# Substitutions in a nanobody designed against a cupredoxin domain

The target was a cupredoxin domain-containing protein from a Myxococcales bacterium: MKHAYAAALGIAAFFSLNCGSGDDGTPAANPAPAASSSSGGAAAAAATVTASGASFSPAEVRIKAGETVRWTFTGGSHNVVSGTSCAPDGKFTSGATKSSGTFDKTFDAAGTYEYYCDPHCGMGMKGKVIVE

The starting binder was a nanobody: QVQLQESGGGLVQAGGSLRLSCVASGRTSSILYMVWFRQAPGKERKFVAAITRSGIYYAESVKGRFTISRDNAKNTVHLQMNSLKPEDTAVYYCHSADYNSGELYWGKGTQVTVSS

Modelled complex:
């Protein structure tokens, strides 16, 4: 399955990958997904979700099969567990709770993937990834 | 790094009871949760019961009949299945995830057959 990135950049500068603001790179080769973007030398996530307080923001993201979601943890004590009704469905988890750092997951199959934060599921801390 | 082994399955008459066990071995101090799933022939695997850090959960079809419990000293989780029905016939799988990495572990399953 082929993926197109739809960035406003046309073919130009999906960057080589740096911390902080986006790169500048002209592509040295036609990038497959990598570049560059405001993320450093690894492929950019197609969607980013922030886990903070008692919520995931945004709570719903749409991606294409083969694309990656990045969860960023900012304060508190949060994780990502696939499942509904606060019970795991066995598809993925970020493991232990974190107050910082990231968790990346690449979704290869189309479908809807519900998830929750284990300690905060009773407070409604849930989300979903829709993979087309 | 973690191996899961189910036991306690078998053939039982409707209305009877079975107790399944799932023993975890390897680096078991890093288990995030323990879950029982079941899979009937030709059907998708379905959730049965879980022990997580936030609580204990049951599928609606087994509430009041099944009880999940954990023996941390032996790294074992049990599923007590009472008032069994033919509809409970399935292979029962134990599932866990690594606390640190989120790596998923599955057992090989144990067959439960409930005759009418």
């Amino acid at each position: 399955m082929k993926h197109a990135y739809a960035a406003a950049l046309g073919i130009a500068a999906f960057f080589s990958l740096n911390c902080g603001s986006g790169d500048d790179g002209t592509p040295a080769a036609n990038p497959a997904p990598a570049a560059s973007s405001s993320s450093g030398g690894a492929a950019a996530a197609a969607a980013t979700v922030t886990a903070s307080g008692a919520s995931f923001s945004p709570a719903e993201v749409r991606i294409k099969a083969g694309e990656t979601v990045r969860w960023t943890f900012t304060g508190g004590s949060h994780n990502v567990v696939s499942g509904t009704s606060c019970a795991p469905d066995g598809k993925f988890t970020s493991g232990a709770t974190k107050s910082s750092g990231t968790f990346d997951k690449t979704f290869d199959a189309a479908g809807t993937y519900e998830y929750y934060c284990d300690p905060h599921c009773g407070m409604g801390m849930k989300g979903k990834v829709i993979v087309e | 790094q973690v191996q899961l082994q189910e036991s306690g399955g078998g053939l039982v008459q409707a209305g009877g009871s079975l107790r399944l066990s799932c023993v975890a071995s390897g680096r078991t101090s890093s288990i995030l949760y323990m879950v029982w799933f079941r899979q009937a022939p030709g059907k998708e695997r379905k959730f049965v019961a879980a022990i997580t850090r936030s609580g204990i959960y049951y599928a609606e079809s087994v509430k009041g009949r099944f009880t999940i419990s954990r023996d941390n000293a032996k790294n074992t989780v049990h599923l007590q299945m009472n008032s069994l029905k033919p509809e409970d016939t399935a292979v029962y799988y134990c599932h866990s995830a690594d606390y640190n990495s989120g790596e998923l572990y599955w057992g090989k399953g144990t067959q439960v057959t409930v005759s009418s």

The site consisted mostly of target loops, chiefly the stretch from C86 to A96, together with D118. Binder Y33, V35 and T52 gathered around target P88, while binder F37, F47, Y57 and H95 covered its neighbours from C86 to G90. Further along, binder L104 lay against target K91, and binder L32 against T93 and G95. Binder S54 hydrogen-bonded to target D118, and binder Y99 to the backbone of A96.

All structures and binding effects here are model predictions, not experimental findings. Numbering is sequential along each chain, rather than by an antibody scheme. Each trial was compared with the parent, the best design up to that point.

## Trial 1: L104V

With L104V in CDR3, computed binding went down sharply. The leucine had packed against target K91, whereas the variant could not be placed reliably on the target. Valine is shorter and may not have reached the hydrocarbon part of the lysine side chain.

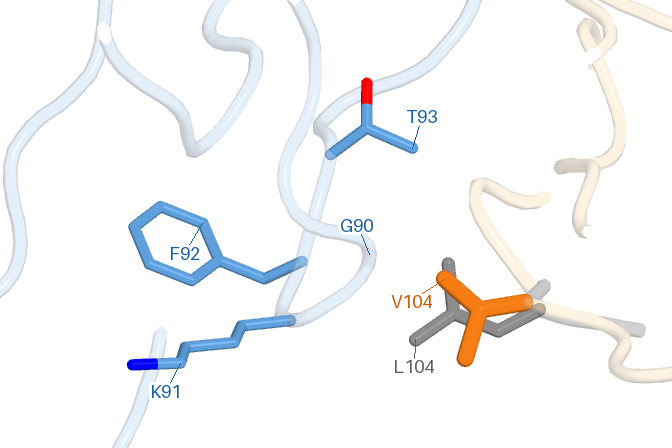
L104V near target G90 to T93, with the old side chain gray, the new one orange and target residues blue. Each close-up shows one of several predicted models, with close polar atoms joined by dashes; the discussion ignores those that don't recur across predictions.

## Trial 2: V35L

V35L in CDR1 was predicted to impair binding severely. Valine had rested on the ring of target P88, and with leucine no dependable binding arrangement emerged. The substitution kept the hydrophobic character, so the extra bulk was the likelier problem.

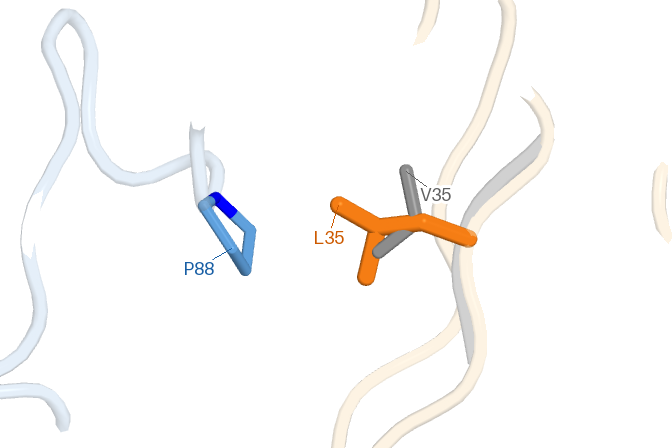
V35L beside target P88, with the variant laid onto the parent's pose.

## Trial 3: S54T

S54T in CDR2 was predicted to be harmless, but no more than that. Threonine kept the hydroxyl and its hydrogen bond to target D118, and also packed against that residue. The added contact brought no clear benefit, so serine stayed.

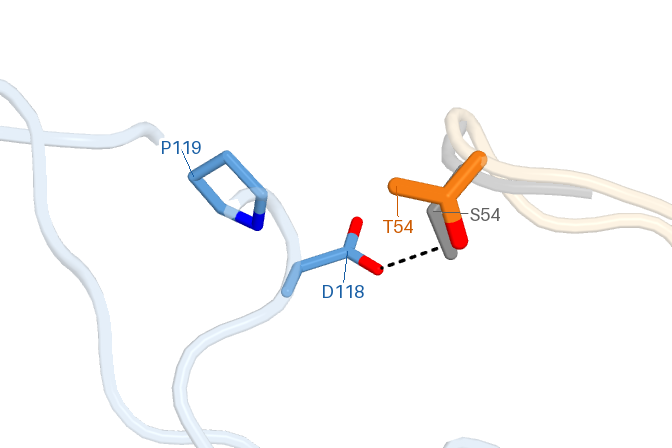
S54T beside target D118 and P119.

## Trial 4: Y99F

Y99F in CDR3 was expected to give a much weaker binder. Both residues packed on target A96 and made a backbone-to-backbone hydrogen bond with it. Only a hydroxyl was removed, and the contacts did not explain the loss.

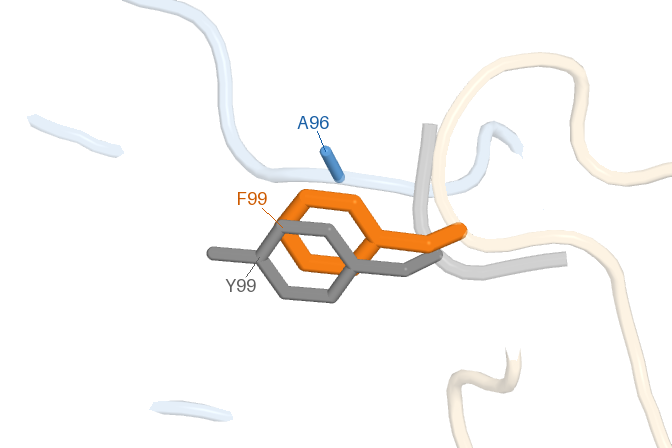
Y99F beside target A96, with the parent laid onto the new pose.

## Trial 5: L32I

The modelled interface deteriorated greatly with L32I in CDR1. Leucine had lain over target T93 and G95, but the isoleucine variant had no convincing placement. Isoleucine is the same size and branches closer to the backbone, a shape that may have fitted this stretch poorly.

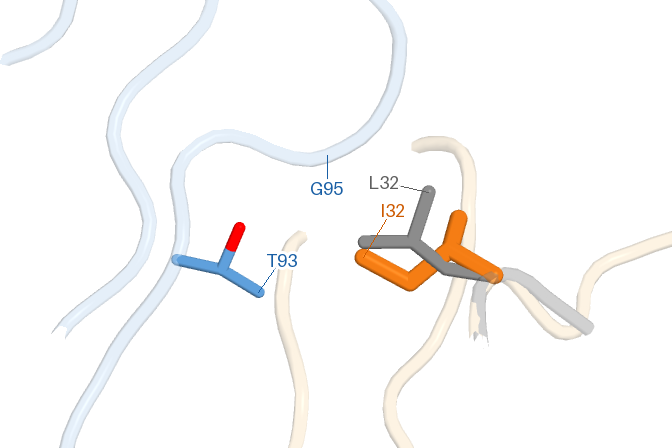
L32I near target T93 and G95, with the variant laid onto the parent's pose.

## Trial 6: L104Q

L104Q was predicted to be very harmful. As with valine, the binder's position became uncertain, leaving no reliable counterpart to leucine's packing on target K91. Glutamine has reach but a polar tip, so the two trials suggested a need for both length and hydrophobicity.

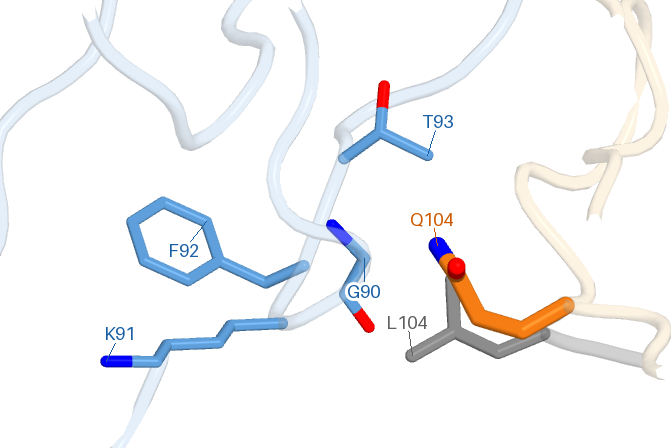
L104Q near target G90, K91, F92 and T93.

## Trial 7: Y33L

Computed binding fell steeply with Y33L in CDR1. Tyrosine had packed on target P88, and the leucine variant did not settle into a trustworthy complex. The broad ring may have supported the interface or the binder's own loop in a way that leucine could not.

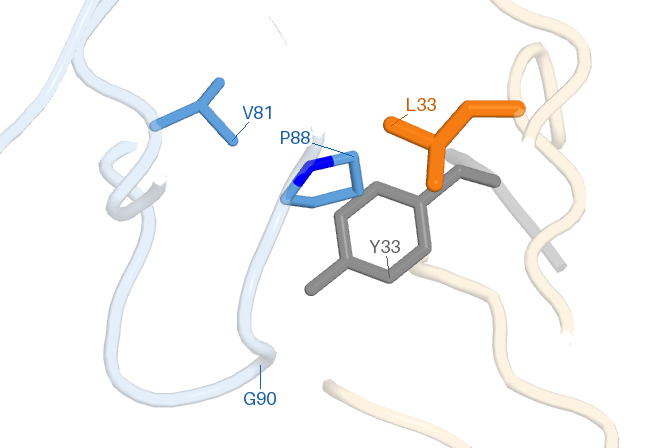
Y33L near target V81, P88 and G90.

## Trial 8: L32Y/T52F

L32Y/T52F, spanning CDR1 and CDR2, was expected to make a far weaker binder. Y32 kept the packing on target G95, gave up T93, and hydrogen-bonded to N79 and D118. F52 packed on target D118 as well as P88, while binder Y33 lost P88. Two new rings may have crowded the site, although neither was tested alone.

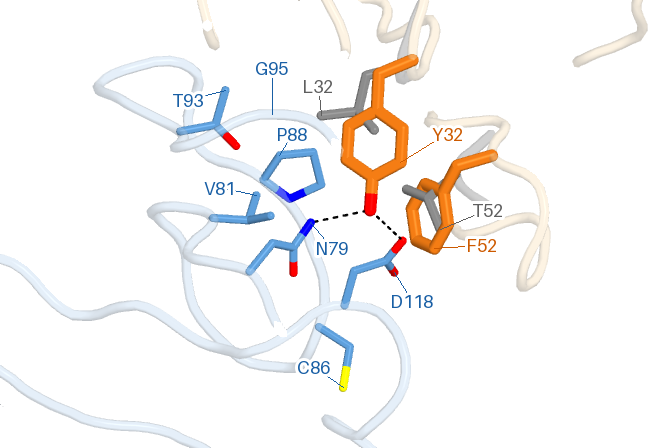
L32Y/T52F among target residues including N79, P88, G95 and D118.

## Trial 9: Y57K

Y57K in CDR2 was predicted to improve binding. Lysine packed on target C86 and A87 as tyrosine had, and binder S54 gained a hydrogen bond from its backbone to target D118. A flexible, positive side chain plausibly suited the neighbourhood of this aspartate. The variant became the parent.

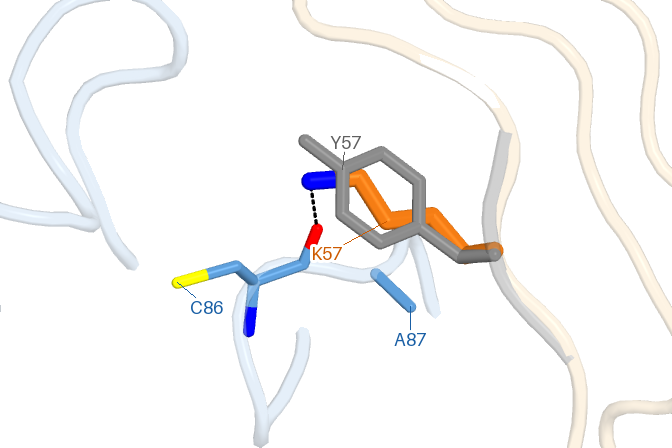
Y57K beside target C86 and A87, with the previous parent laid onto the new pose.

## Trial 10: V35H/D98G

With V35H/D98G, the modelled interface deteriorated. H35 only grazed target P88, and CDR3 position 98 remained in marginal contact with target G95. The binder shifted, bringing its L32 onto target A96 and its A50 onto P88. However, binder Y33 and T52 left P88, and the backbone bond from S54 to target D118 disappeared. Poorer packing around the proline was a plausible cause, but the glycine could also have contributed.

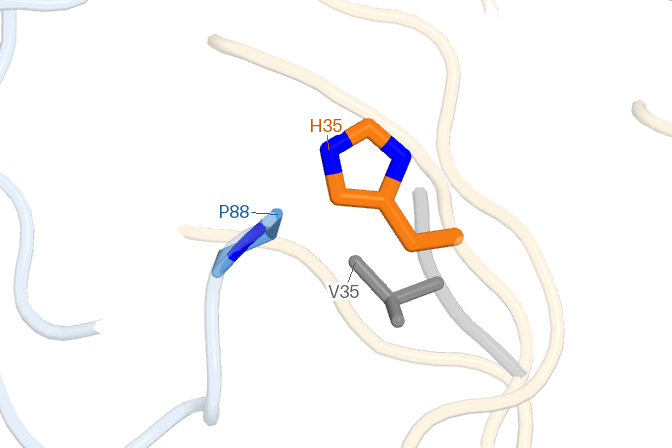
V35H beside target P88.

## Trial 11: S101G

S101G in CDR3 lowered computed binding. Serine had only brushed target T93 and S94. Glycine did likewise and also brushed G95, as the binder changed position. Such faint contacts explained little, though glycine may have loosened the loop.

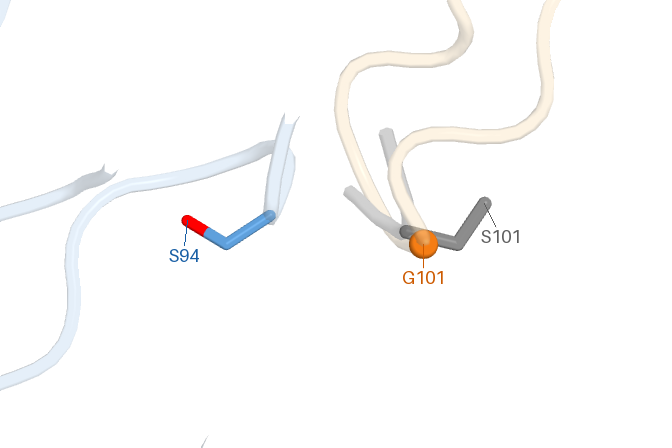
S101G near target S94, with the parent laid onto the new pose.

## Trial 12: Y99R/S101T

The CDR3 pair Y99R/S101T was predicted to be helpful. R99 preserved the packing and backbone hydrogen bond with target A96, while T101 made no lasting contact with the target. The contacts did not account for the gain, and neither substitution could be credited separately. Both joined K57 in the new parent.

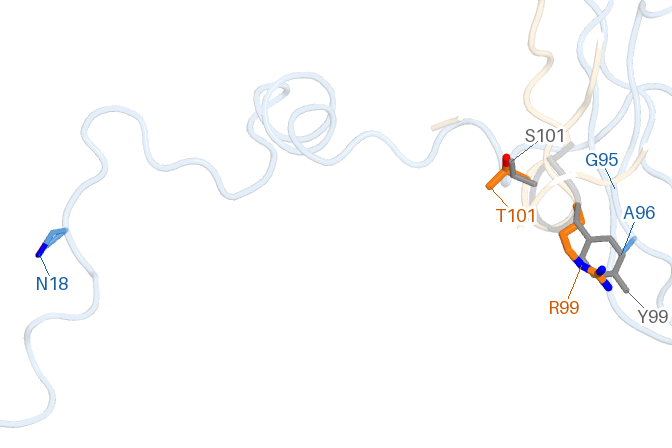
Y99R/S101T near target N18, G95 and A96.

## Trial 13: R53E/N100Y

R53E/N100Y left computed binding essentially unchanged. In CDR2, R53 had skimmed target D118, and glutamate put a like charge close to it. In CDR3, Y100 lightly touched target S94, where asparagine had made no stable contact.

Binder L32 gained packing on target A96, and binder F47 on P88. Meanwhile, binder Y33 and T52 lost P88, and binder R99 stopped packing on A96. Gains and losses may have cancelled, and the parent was retained.

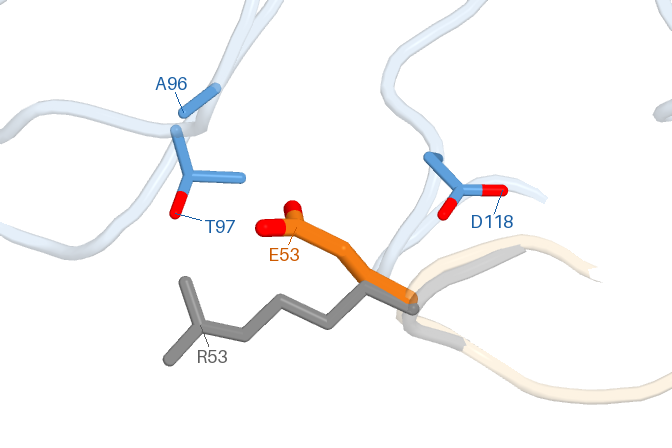
R53E near target A96, T97 and D118, with the parent laid onto the new pose.

## Trial 14: V35M/R99W

V35M/R99W was predicted to impair binding greatly. M35 still packed on target P88, and W99 kept the packing and backbone bond with A96. Binder Y33 moved from target P88 to T93, and binder F37 and F47 picked up G90 and P88, respectively. Binder T52 lost P88, and S54 lost its backbone bond to target D118. Either larger side chain might have disturbed the fit.

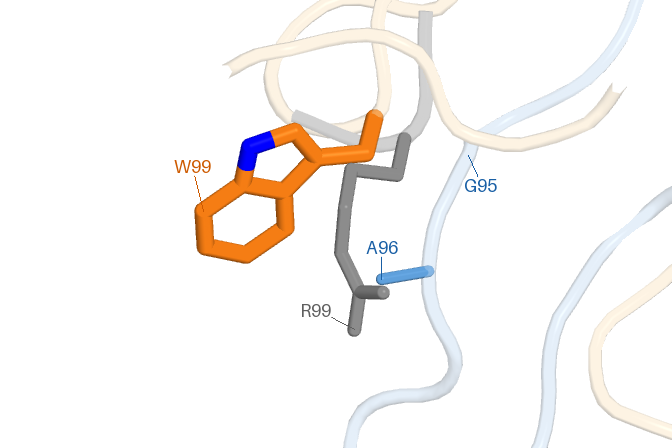
R99W beside target G95 and A96.

## Trial 15: N100Y

On its own, N100Y was predicted to be neutral and was not kept. Neither residue held a contact with the target, consistent with a position outside the interface. This suggested that R53E had also had little net effect in trial 13.

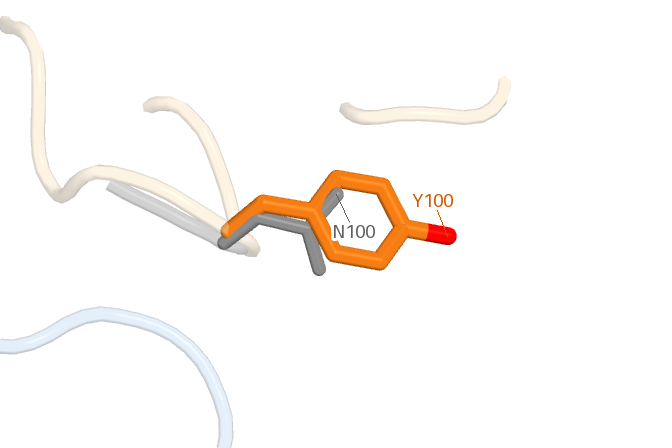
N100Y, with the parent laid onto the new pose and no target residue close enough to draw.

## Trial 16: R99F

R99F was expected to yield a weaker binder. Phenylalanine kept the packing and backbone bond with target A96 and additionally packed on target S16 and N18, with the binder in a shifted position. It had now fallen short of both tyrosine and arginine, which suggested that a polar tip mattered more here than extra packing.

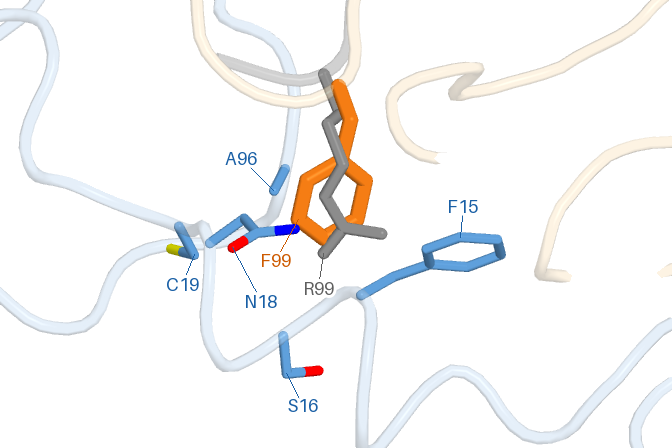
R99F near target S16, N18 and A96, with the parent laid onto the new pose.

## Trial 17: S29D/L32Y/R53E

The modelled interface improved with S29D/L32Y/R53E. Position 29 in CDR1 had no persistent target contact before or after. Y32 kept leucine's packing on target G95, extended it to A96, and hydrogen-bonded to N79. E53 exchanged arginine's faint contact with target D118 for packing on A96 and T97, with hydrogen bonds to T97, including its backbone.

The binder shifted so that framework F37 and F47 took over target P88 from Y33 and T52, and F37 also reached G90. Unlike in trial 13, the glutamate found hydrogen-bonding partners, which may have helped. No substitution was isolated, and all three were carried forward.

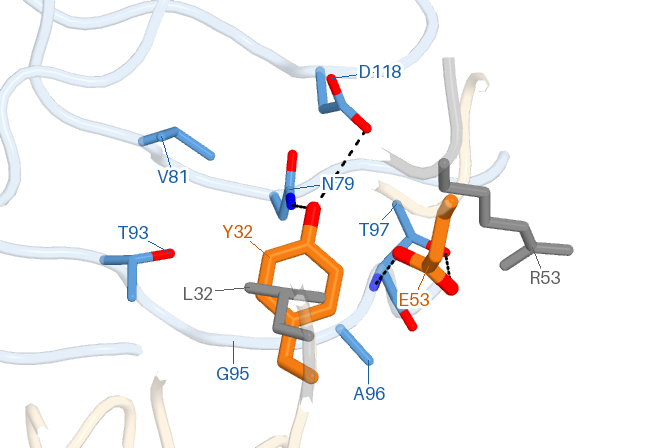
L32Y/R53E among target residues including N79, G95, A96, T97 and D118.

## The final design

The best design carried S29D/L32Y/R53E/Y57K/Y99R/S101T: QVQLQESGGGLVQAGGSLRLSCVASGRTDSIYYMVWFRQAPGKERKFVAAITESGIKYAESVKGRFTISRDNAKNTVHLQMNSLKPEDTAVYYCHSADRNTGELYWGKGTQVTVSS

It was predicted to bind far better than the start, with a confidently modelled interface. Here binder K57 formed a salt bridge with target D118 and hydrogen-bonded to the backbone of C86. Binder T52 joined S54 in hydrogen-bonding to D118.

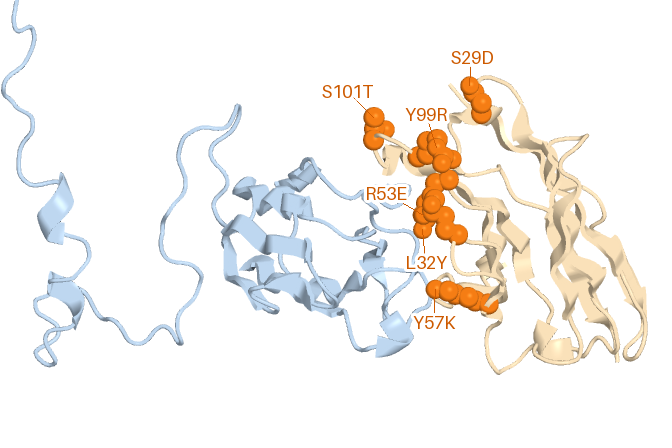
The final complex, with the target pale blue, the binder pale orange and side chains that differ from the start as orange spheres.

## What this target wants from a binder

The predictions favored close, largely hydrophobic packing over target A87 to F92. This came from a compact V35 on the proline, supported by binder F37, F47, H95 and W106, and from binder L104 against K91 and F92. Around target D118, they favored a small hydroxyl residue at binder position 54 and lysine at 57, with threonine retained at 52.

Along target G95 to T97, the favored arrangement combined the backbone bond from binder position 99, preferably with a polar-tipped side chain, with Y32 reaching target N79 and E53 engaging T97. The last two were beneficial only in combination, alongside D29.

The predictions disfavored binder variants with larger residues at 35, valine or glutamine at 104, isoleucine at 32, leucine at 33, phenylalanine at 99, glycine at 101, or paired rings at 32 and 52. Neither chemical similarity nor added contacts guaranteed a better modelled interface.